The starting design is an acidic, 63-residue minibinder that lays its second and third helices against its target, a GAF domain-containing protein.

Target: MAGEKGKVSYDDVMARLGKIIRSGSARKAITDFVCRELRKIPHYAWVGIYDVQGGELVLASWSGPSATQHTRIPLGQGICGAAVTERATVVVPDVAKDPRYLQCFLNTRSEIVVPIFRDGQPIAEIDIDAETEGAFGPTDQRFLESVAEELGVIL

Starting design: NEDEEEEEVEEEMKELIIELIEEAEDYWELSDSLFELLEEIFPDDEDDVYYLDVAYEIWEELQ

Predicted structure:
């Protein structure tokens, strides 16, 4: 059986996302769709995609219960900045214990940020907040890195 | 015929999108309301993404 989180199959979500990512549709519509679909996965409470533009991360799309005030984040700040600097996924099991965390939402307890690479350069990232500690495990990381790989082809 | 039916559906969707735009305070409310509607109407994700793009274009023009 394919990997699952609650009643959600990662393989099924990946297949649906992959089809739309490769569809030739408008970039904004694709990133909106991706955020919305990822948000359906248990504990993915807020999902955003940031573009790397100059010295900033600029929010391109999101799905969640409310907007973030961090629509532009200087590189080198927050968990999002750390993922770009480290050029790797950053998993924060408890945001209260991580001094890099920029508070977006009062209810956030854990976070994962997955960089999107094109030609070896981080050009965007997926940012997901959860309302429980330790919400993101190795399966989530591998799944989200696969999504990021697909997005990197078309962004 | 099939071409006329598709044209009628698209025009109905545009009318619904405009109504959602009039009620929404920002793009997020529009997008959220539209996603809920599209998931009920269309089984195919490509239709959802098509109408999301249509909605974004109309939203941008009316701002």
């Amino acid at each position: 059986m394919a990997g699952e989180k609650g009643k959600v199959s990662y393989d099924d979500v990946m297949a649906r996302l992959g089809k739309i990512i490769r569809s030739g549709s408008a970039r904004k519509a694709i990133t909106d769709f991706v955020c919305r679909e990822l948000r359906k996965i248990p504990h993915y409470a807020w999902v955003g995609i940031y573009d790397v533009q100059g010295g900033e991360l600029v929010l391109a799309s999101w799905s969640g219960p409310s907007a973030t005030q961090h629509t532009r984040i200087p590189l080198g700040q927050g968990i999002c900045g750390a993922a770009v600097t480290e050029r790797a996924t950053v998993v924060v099991p408890d945001v209260a214990k991580d001094p890099r965390y920029l508070q977006c939402f009062l209810n956030t307890r854990s976070e994962i940020v997955v960089p999107i690479f094109r030609d070896g350069q981080p050009i965007a990232e997926i940012d997901i907040d959860a309302e429980t500690e330790g919400a993101f495990g190795p399966t989530d990381q591998r799944f989200l890195e696969s999504v990021a790989e697909e997005l990197g082809v078309i962004l | 015929n099939e071409d006329e039916e598709e044209e009628e559906v698209e025009e109905e969707m545009k009318e619904l999108i405009i109504e959602l735009i009039e009620e929404a305070e920002d793009y997020w409310e529009l997008s959220d309301s539209l996603f809920e509607l599209l998931e009920e109407i269309f089984p195919d994700d490509e239709d959802d993404v098509y109408y999301l793009d249509v909605a974004y274009e109309i939203w941008e023009e009316l701002q």

All structures and outcomes here are computed, and none has been confirmed by experiment.

From helix 2, binder Y27 meets target K28 and D32, binder W28 rests on target W62, and binder F35 lies across target D32, F33 and R36. From helix 3, binder V49 covers target I20, A29 and F33, while binder E46 and Y56 touch target K19 and K28. Salt bridges join binder D32, E39 and D45 to target R36, K40 and R16, respectively.

Every change is in the binder. Each variant is made from, and compared with, the template: the best design so far.

## Variant 1

What happens with W28D+E36D+D53A+Q63N?

Prediction: The combination is computed to be unfavorable. Binder W28 gives up the large ring that lay on target W62, while the other positions had little or no contact. The variant cannot be placed reliably, and no single change can be blamed.

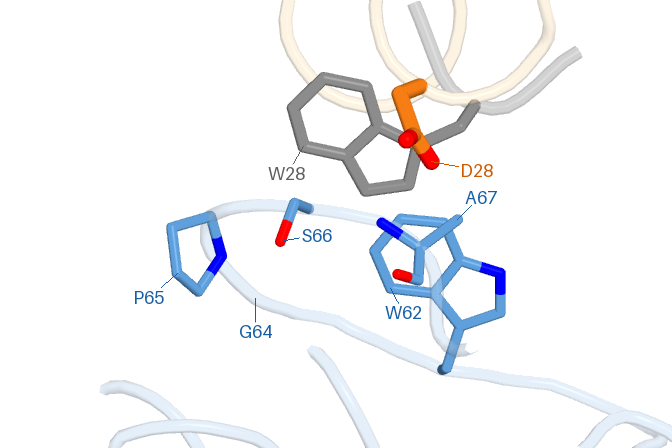
W28D, overlaid on the template's pose near target W62 and P65, with the old side chain gray, the new one orange and target residues blue. These views use one predicted model apiece and draw its polar contacts as dashes; the text counts only contacts that most of the models share.

## Variant 2

How does W28R+E39L+D45E+E46K fare?

Prediction: It is far less likely to bind, by the model, and its pose is uncertain. E39L removes the acid paired with target K40, D45E lengthens the one paired with target R16, and new positive charges arrive near target W62 and K19. A poorer match to this basic surface is a plausible cause.

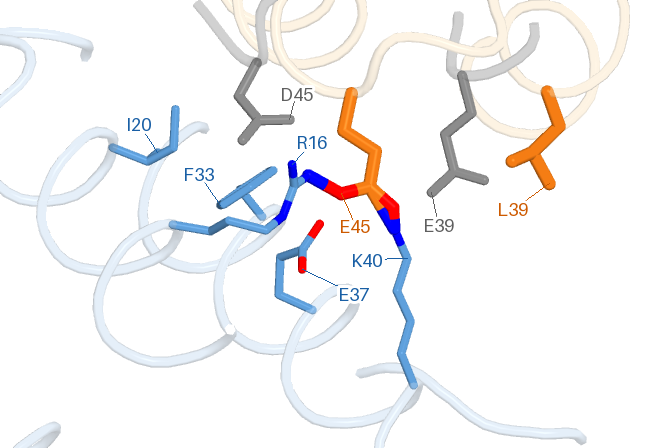
D45E and E39L with target R16, I20, F33, E37 and K40.

## Variant 3

What would you expect from E22K+D53A?

Prediction: The pair is predicted to be deleterious. Binder E22 has no lasting contact, and binder D53 only grazes target A26 and A29. No dependable pose emerges, and the contacts do not explain the loss.

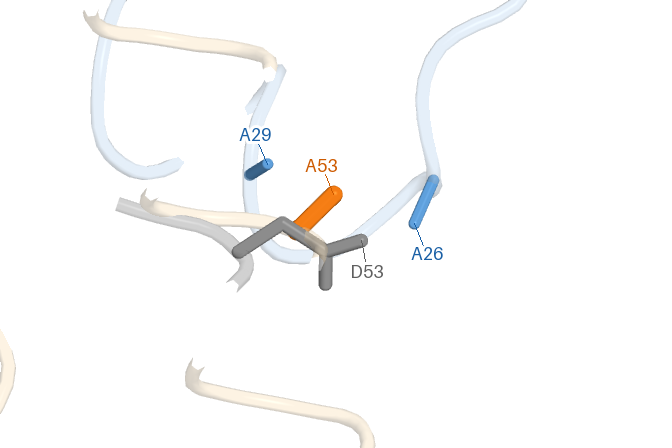
D53A beside target A26 and A29.

## Variant 4

What does I17L do in helix 1?

Prediction: It is computed to be strongly unfavorable. Binder I17 makes no steady contact with the target, yet moving its side-chain branch leaves the docking uncertain. The cause may lie in the binder's own packing.

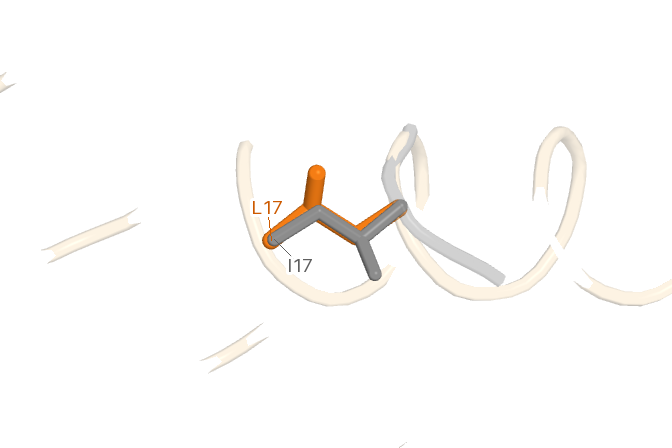
I17L on the template's pose, with no target residue near enough to draw.

## Variant 5

And W28D+S31R, both in helix 2?

Prediction: This variant is far more likely to bind, by the model, and becomes the template. Binder S31 had no steady partner, but the arginine reaches target D32 and W62, and binder D28 still touches that tryptophan. Arginine plausibly suits a site with an acid beside an aromatic ring, though neither change is tested alone. Target R36 also trades its salt bridge from binder D32 to binder E39, and binder L52 settles on target A29.

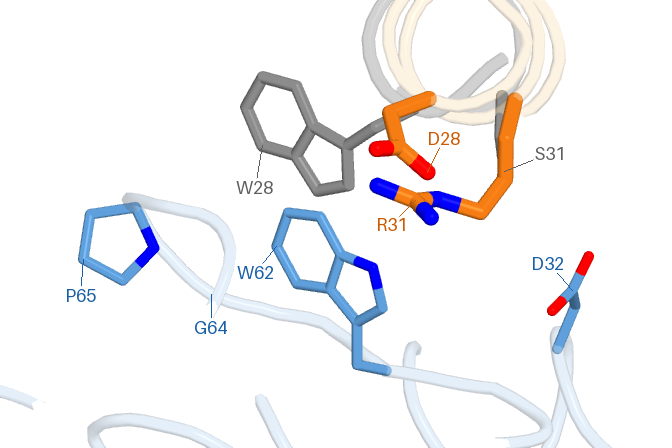
W28D and S31R with target D32, W62, G64 and P65.

## Variant 6

Where does E7P+L16K+D53A+Y56I lead?

Prediction: The set is predicted to be deleterious. Binder I56 keeps target K28 and adds target A29, while the helix 1 changes stay off the interface. Binder E39 loses its bridge to target K40, and target R16 switches from binder D45 to D48. Individual effects cannot be separated here.

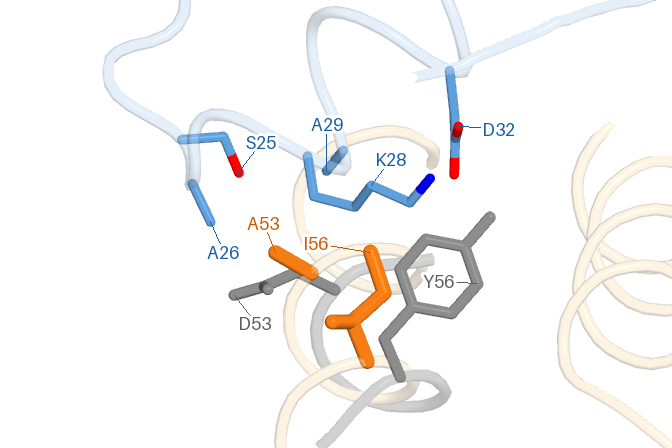
Y56I and D53A with target S25, A26, K28 and A29.

## Variant 7

What about Y56I alone?

Prediction: By the model, it is less likely to bind. Isoleucine again touches target K28 and A29, and some packing appears elsewhere, but binder E39 loses target K40 and binder D45 leaves target I20. Replacing the ring with a shorter, branched side chain may shift the binder at the expense of distant contacts.

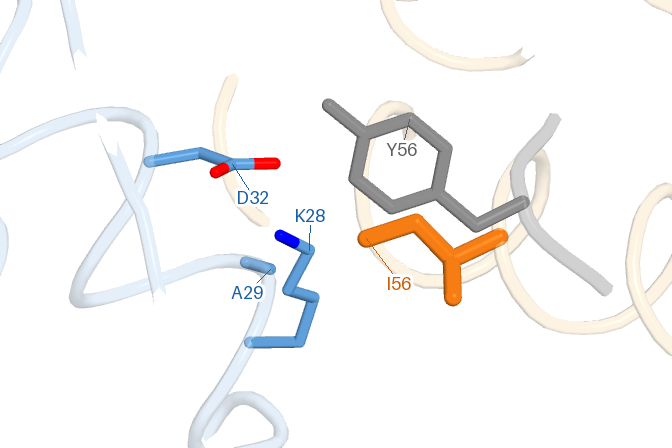
Y56I with target K28, A29 and D32.

## Variant 8

How does E25K+L34A+L52I+D53A compare?

Prediction: It is computed to be highly unfavorable. Binder I52 still meets target A29, but binder D28 parts from target W62 and binder E39 from target K40. L34A might weaken the binder's core, although it is not tested separately.

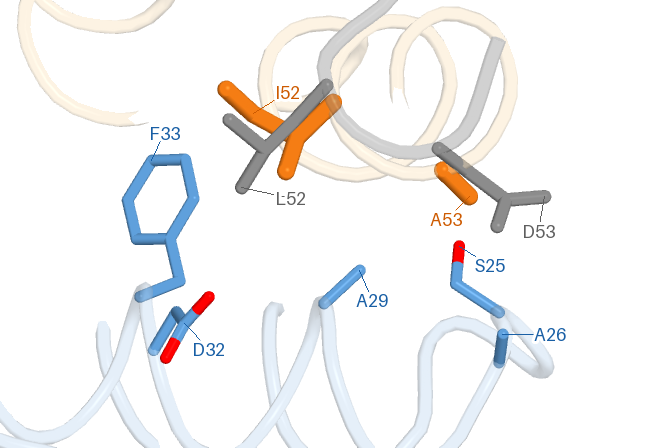
L52I and D53A with target A26, A29, D32 and F33.

## Variant 9

What follows from D53F?

Prediction: The change is predicted to be severely deleterious. The aspartate only brushed target A26 and A29, and with phenylalanine the model finds no reliable placement. There is probably too little room for a ring against these small residues.

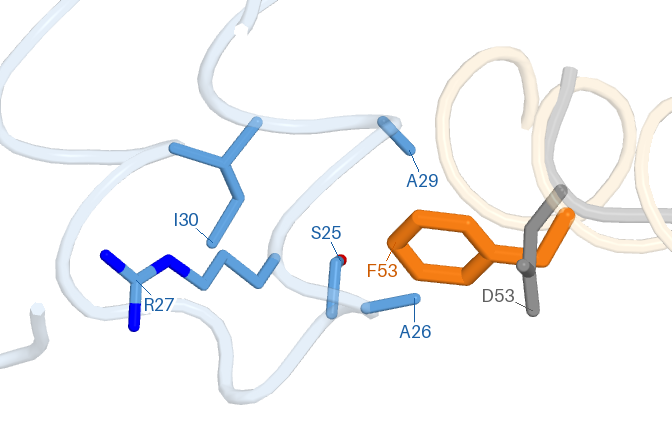
D53F on the template's pose, near target S25, A26 and A29.

## Variant 10

And D48V, in the same helix?

Prediction: It is computed to be favorable and is carried forward. Neither side chain holds a steady target contact, so the interface offers no direct explanation. Removing a charge from a very acidic stretch may ease repulsion within the binder.

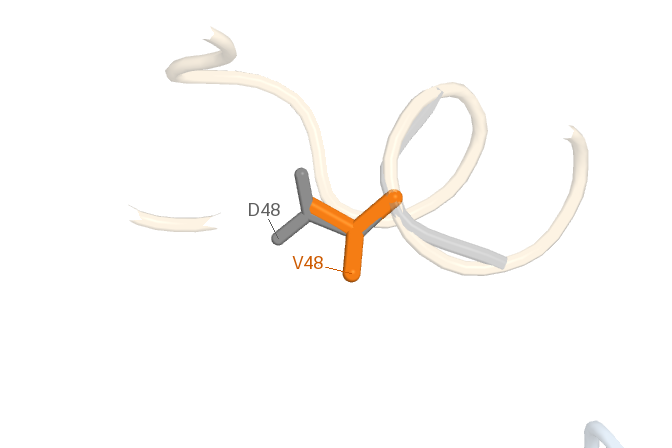
D48V, with no target residue close enough to show.

## Variant 11

What do you make of L30F+D53A+V54I+Y56I?

Prediction: The set is predicted to be beneficial, and all four changes enter the template. Binder I56 lies against target K28 and A29, giving up the tyrosine's hydrogen bond to target D32, while binder R31 gains one to the backbone of target W62. Binder F30 and I54 have no steady target partners and may adjust how the helices pack. Y56I alone was computed to be unfavorable on an earlier template, so its companions or its context probably matter.

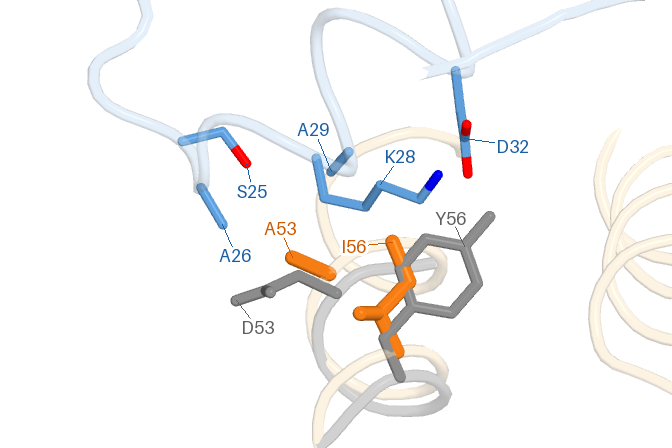
Y56I and D53A with target A26, K28, A29 and D32.

## Variant 12

Does L16K+E36D+L52M+I56Y alter the picture?

Prediction: It is predicted to be about neutral, so the template stays. Binder D36 gains a salt bridge to target R36, but binder M52 only skims target A29 and binder Y56 keeps only target K28. Gains and losses may cancel.

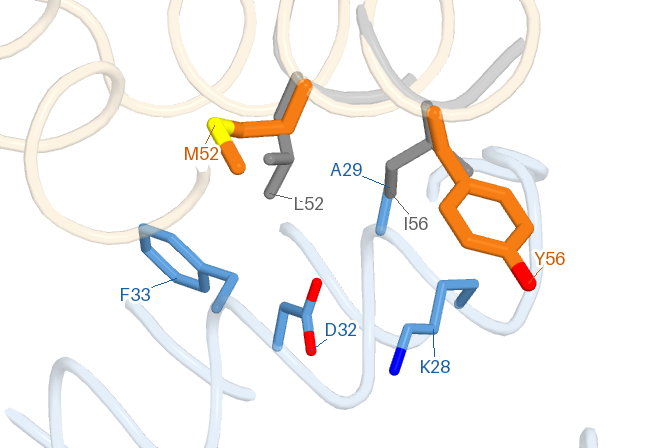
I56Y and L52M with target K28, A29, D32 and F33.

## Variant 13

What comes of R31E+F35L+E39D+V49E?

Prediction: Binding is much less likely, by the model, with no trustworthy pose. R31E puts an acid by target D32, and V49E puts another against the nonpolar target I20 and F33. F35L removes a central ring, and E39D shortens the reach toward target R36 and K40. Any of these could contribute.

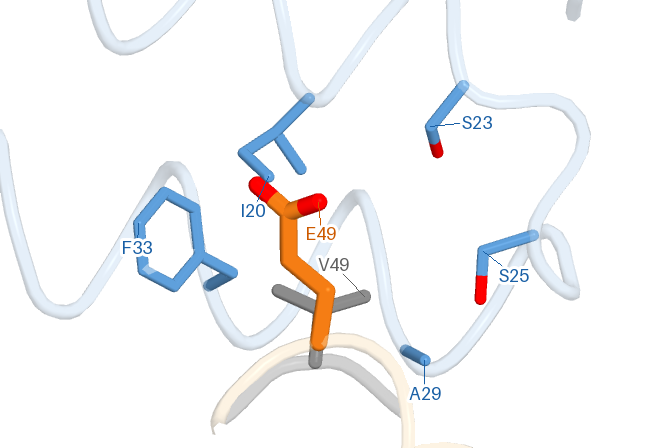
V49E on the template's pose, near target I20, A29 and F33.

## Variant 14

How about A53G?

Prediction: The change is computed to be roughly neutral and is not kept. Alanine lightly touches target A26 and A29, and glycine retains only the latter. The methyl group seems to add little.

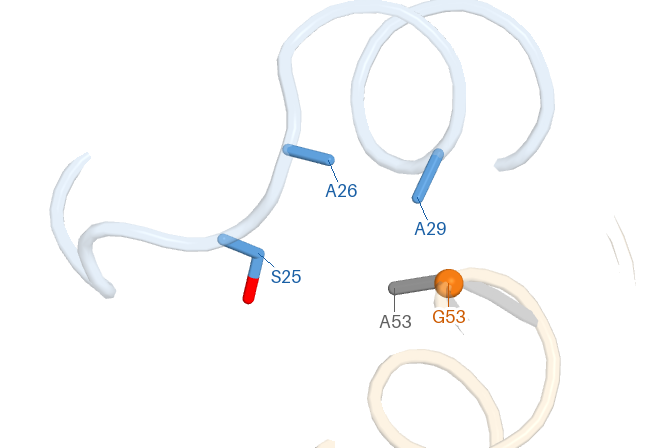
A53G with target S25, A26 and A29.

## Variant 15

Which way does D45Q+I56T go?

Prediction: The pair is computed to be unfavorable. Binder Q45 keeps its packing and forms a hydrogen bond to target E37, but a neutral amide cannot sustain the salt bridge to target R16. Binder T56, smaller and more polar, leaves target A29 and scarcely reaches target K28. Either loss could be responsible.

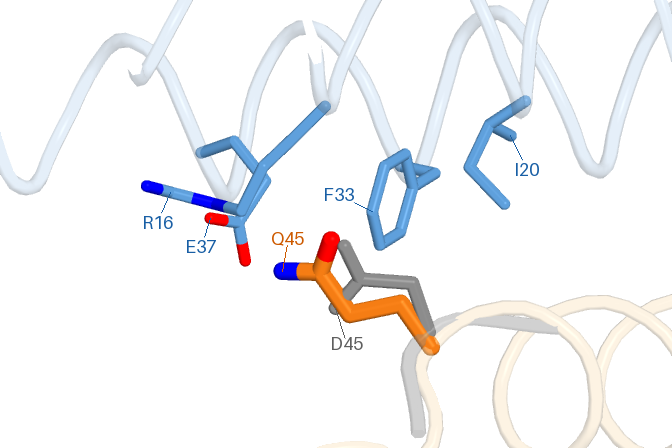
D45Q with target R16, I20, F33 and E37.

## Variant 16

What is the effect of D28R+D32S+F35Y+A53R?

Prediction: It is predicted to be strongly deleterious, and the pose is unresolved. Binder D28, hydrogen-bonded to target W62 in the template, is lost, and the binder becomes less negative opposite a basic surface. Added bulk at binder positions 35 and 53 may also crowd the interface.

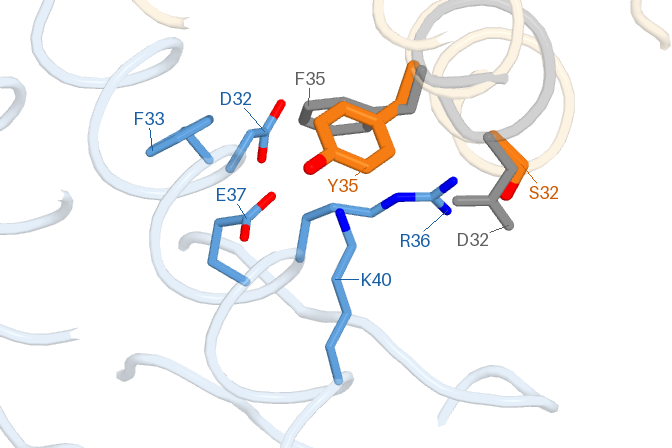
F35Y and D32S on the template's pose, near target D32, F33 and R36.

## Variant 17

How does the design respond to R31E+L52F?

Prediction: By the model, it is far less likely to bind. Binder E31 leaves target W62 and pairs with target R36, close to the like charge of target D32. Binder F52 spreads over target A29, D32 and F33. The pose shifts, costing binder D28 its hydrogen bond to target W62 and binder E39 its bridge to target R36. Repulsion, bulk or both may outweigh the new contacts.

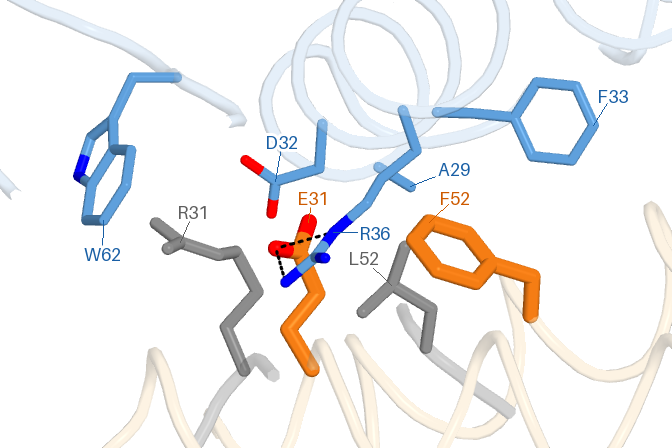
R31E and L52F with target A29, D32, F33, R36 and W62.

## Variant 18

What would R31L+E46W+V49T+A53S do?

Prediction: The set is computed to be very unfavorable, leaving the placement in doubt. It removes the arginine bonded to the backbone of target W62 and the acid paired with target K19, and brings a hydroxyl toward target I20 and F33. Each is a plausible cost, but none is isolated.

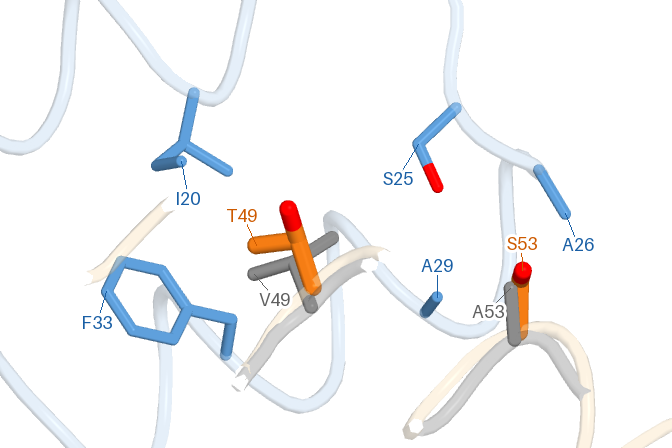
V49T and A53S on the template's pose, near target I20, A26, A29 and F33.

## What the target wants

The best design is variant 11, which carries W28D+L30F+S31R+D48V+D53A+V54I+Y56I. Its interface is confidently modelled, and it is predicted to be far more likely to bind than the start.

Final design: NEDEEEEEVEEEMKELIIELIEEAEDYDEFRDSLFELLEEIFPDDEDVVYYLAIAIEIWEELQ

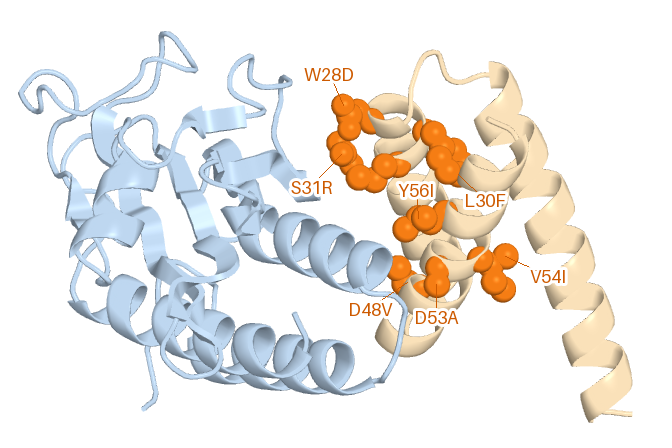
The final complex, with the target pale blue, the binder pale orange and side chains that differ from the start as orange spheres.

The predictions favor a nonpolar center, with binder F35, V49 and L52 covering the patch around target I20, A29 and F33. Around it they favor acids: binder E39 for target R36 and K40, binder D45 for target R16, and binder E46 for target K19. Near target D32 and W62, they favor an arginine at binder position 31, alongside binder Y27 and D28. Binder position 56 accepts tyrosine or isoleucine against target K28, depending on context, and binder position 53 is best kept small.

They disfavor variants that strip those acids, make binder position 49 polar, replace binder R31 or crowd target A29, although most of that evidence comes from combined changes. Positions without steady target contact matter too: the predictions prefer isoleucine to leucine at binder position 17, and valine to aspartate at binder position 48.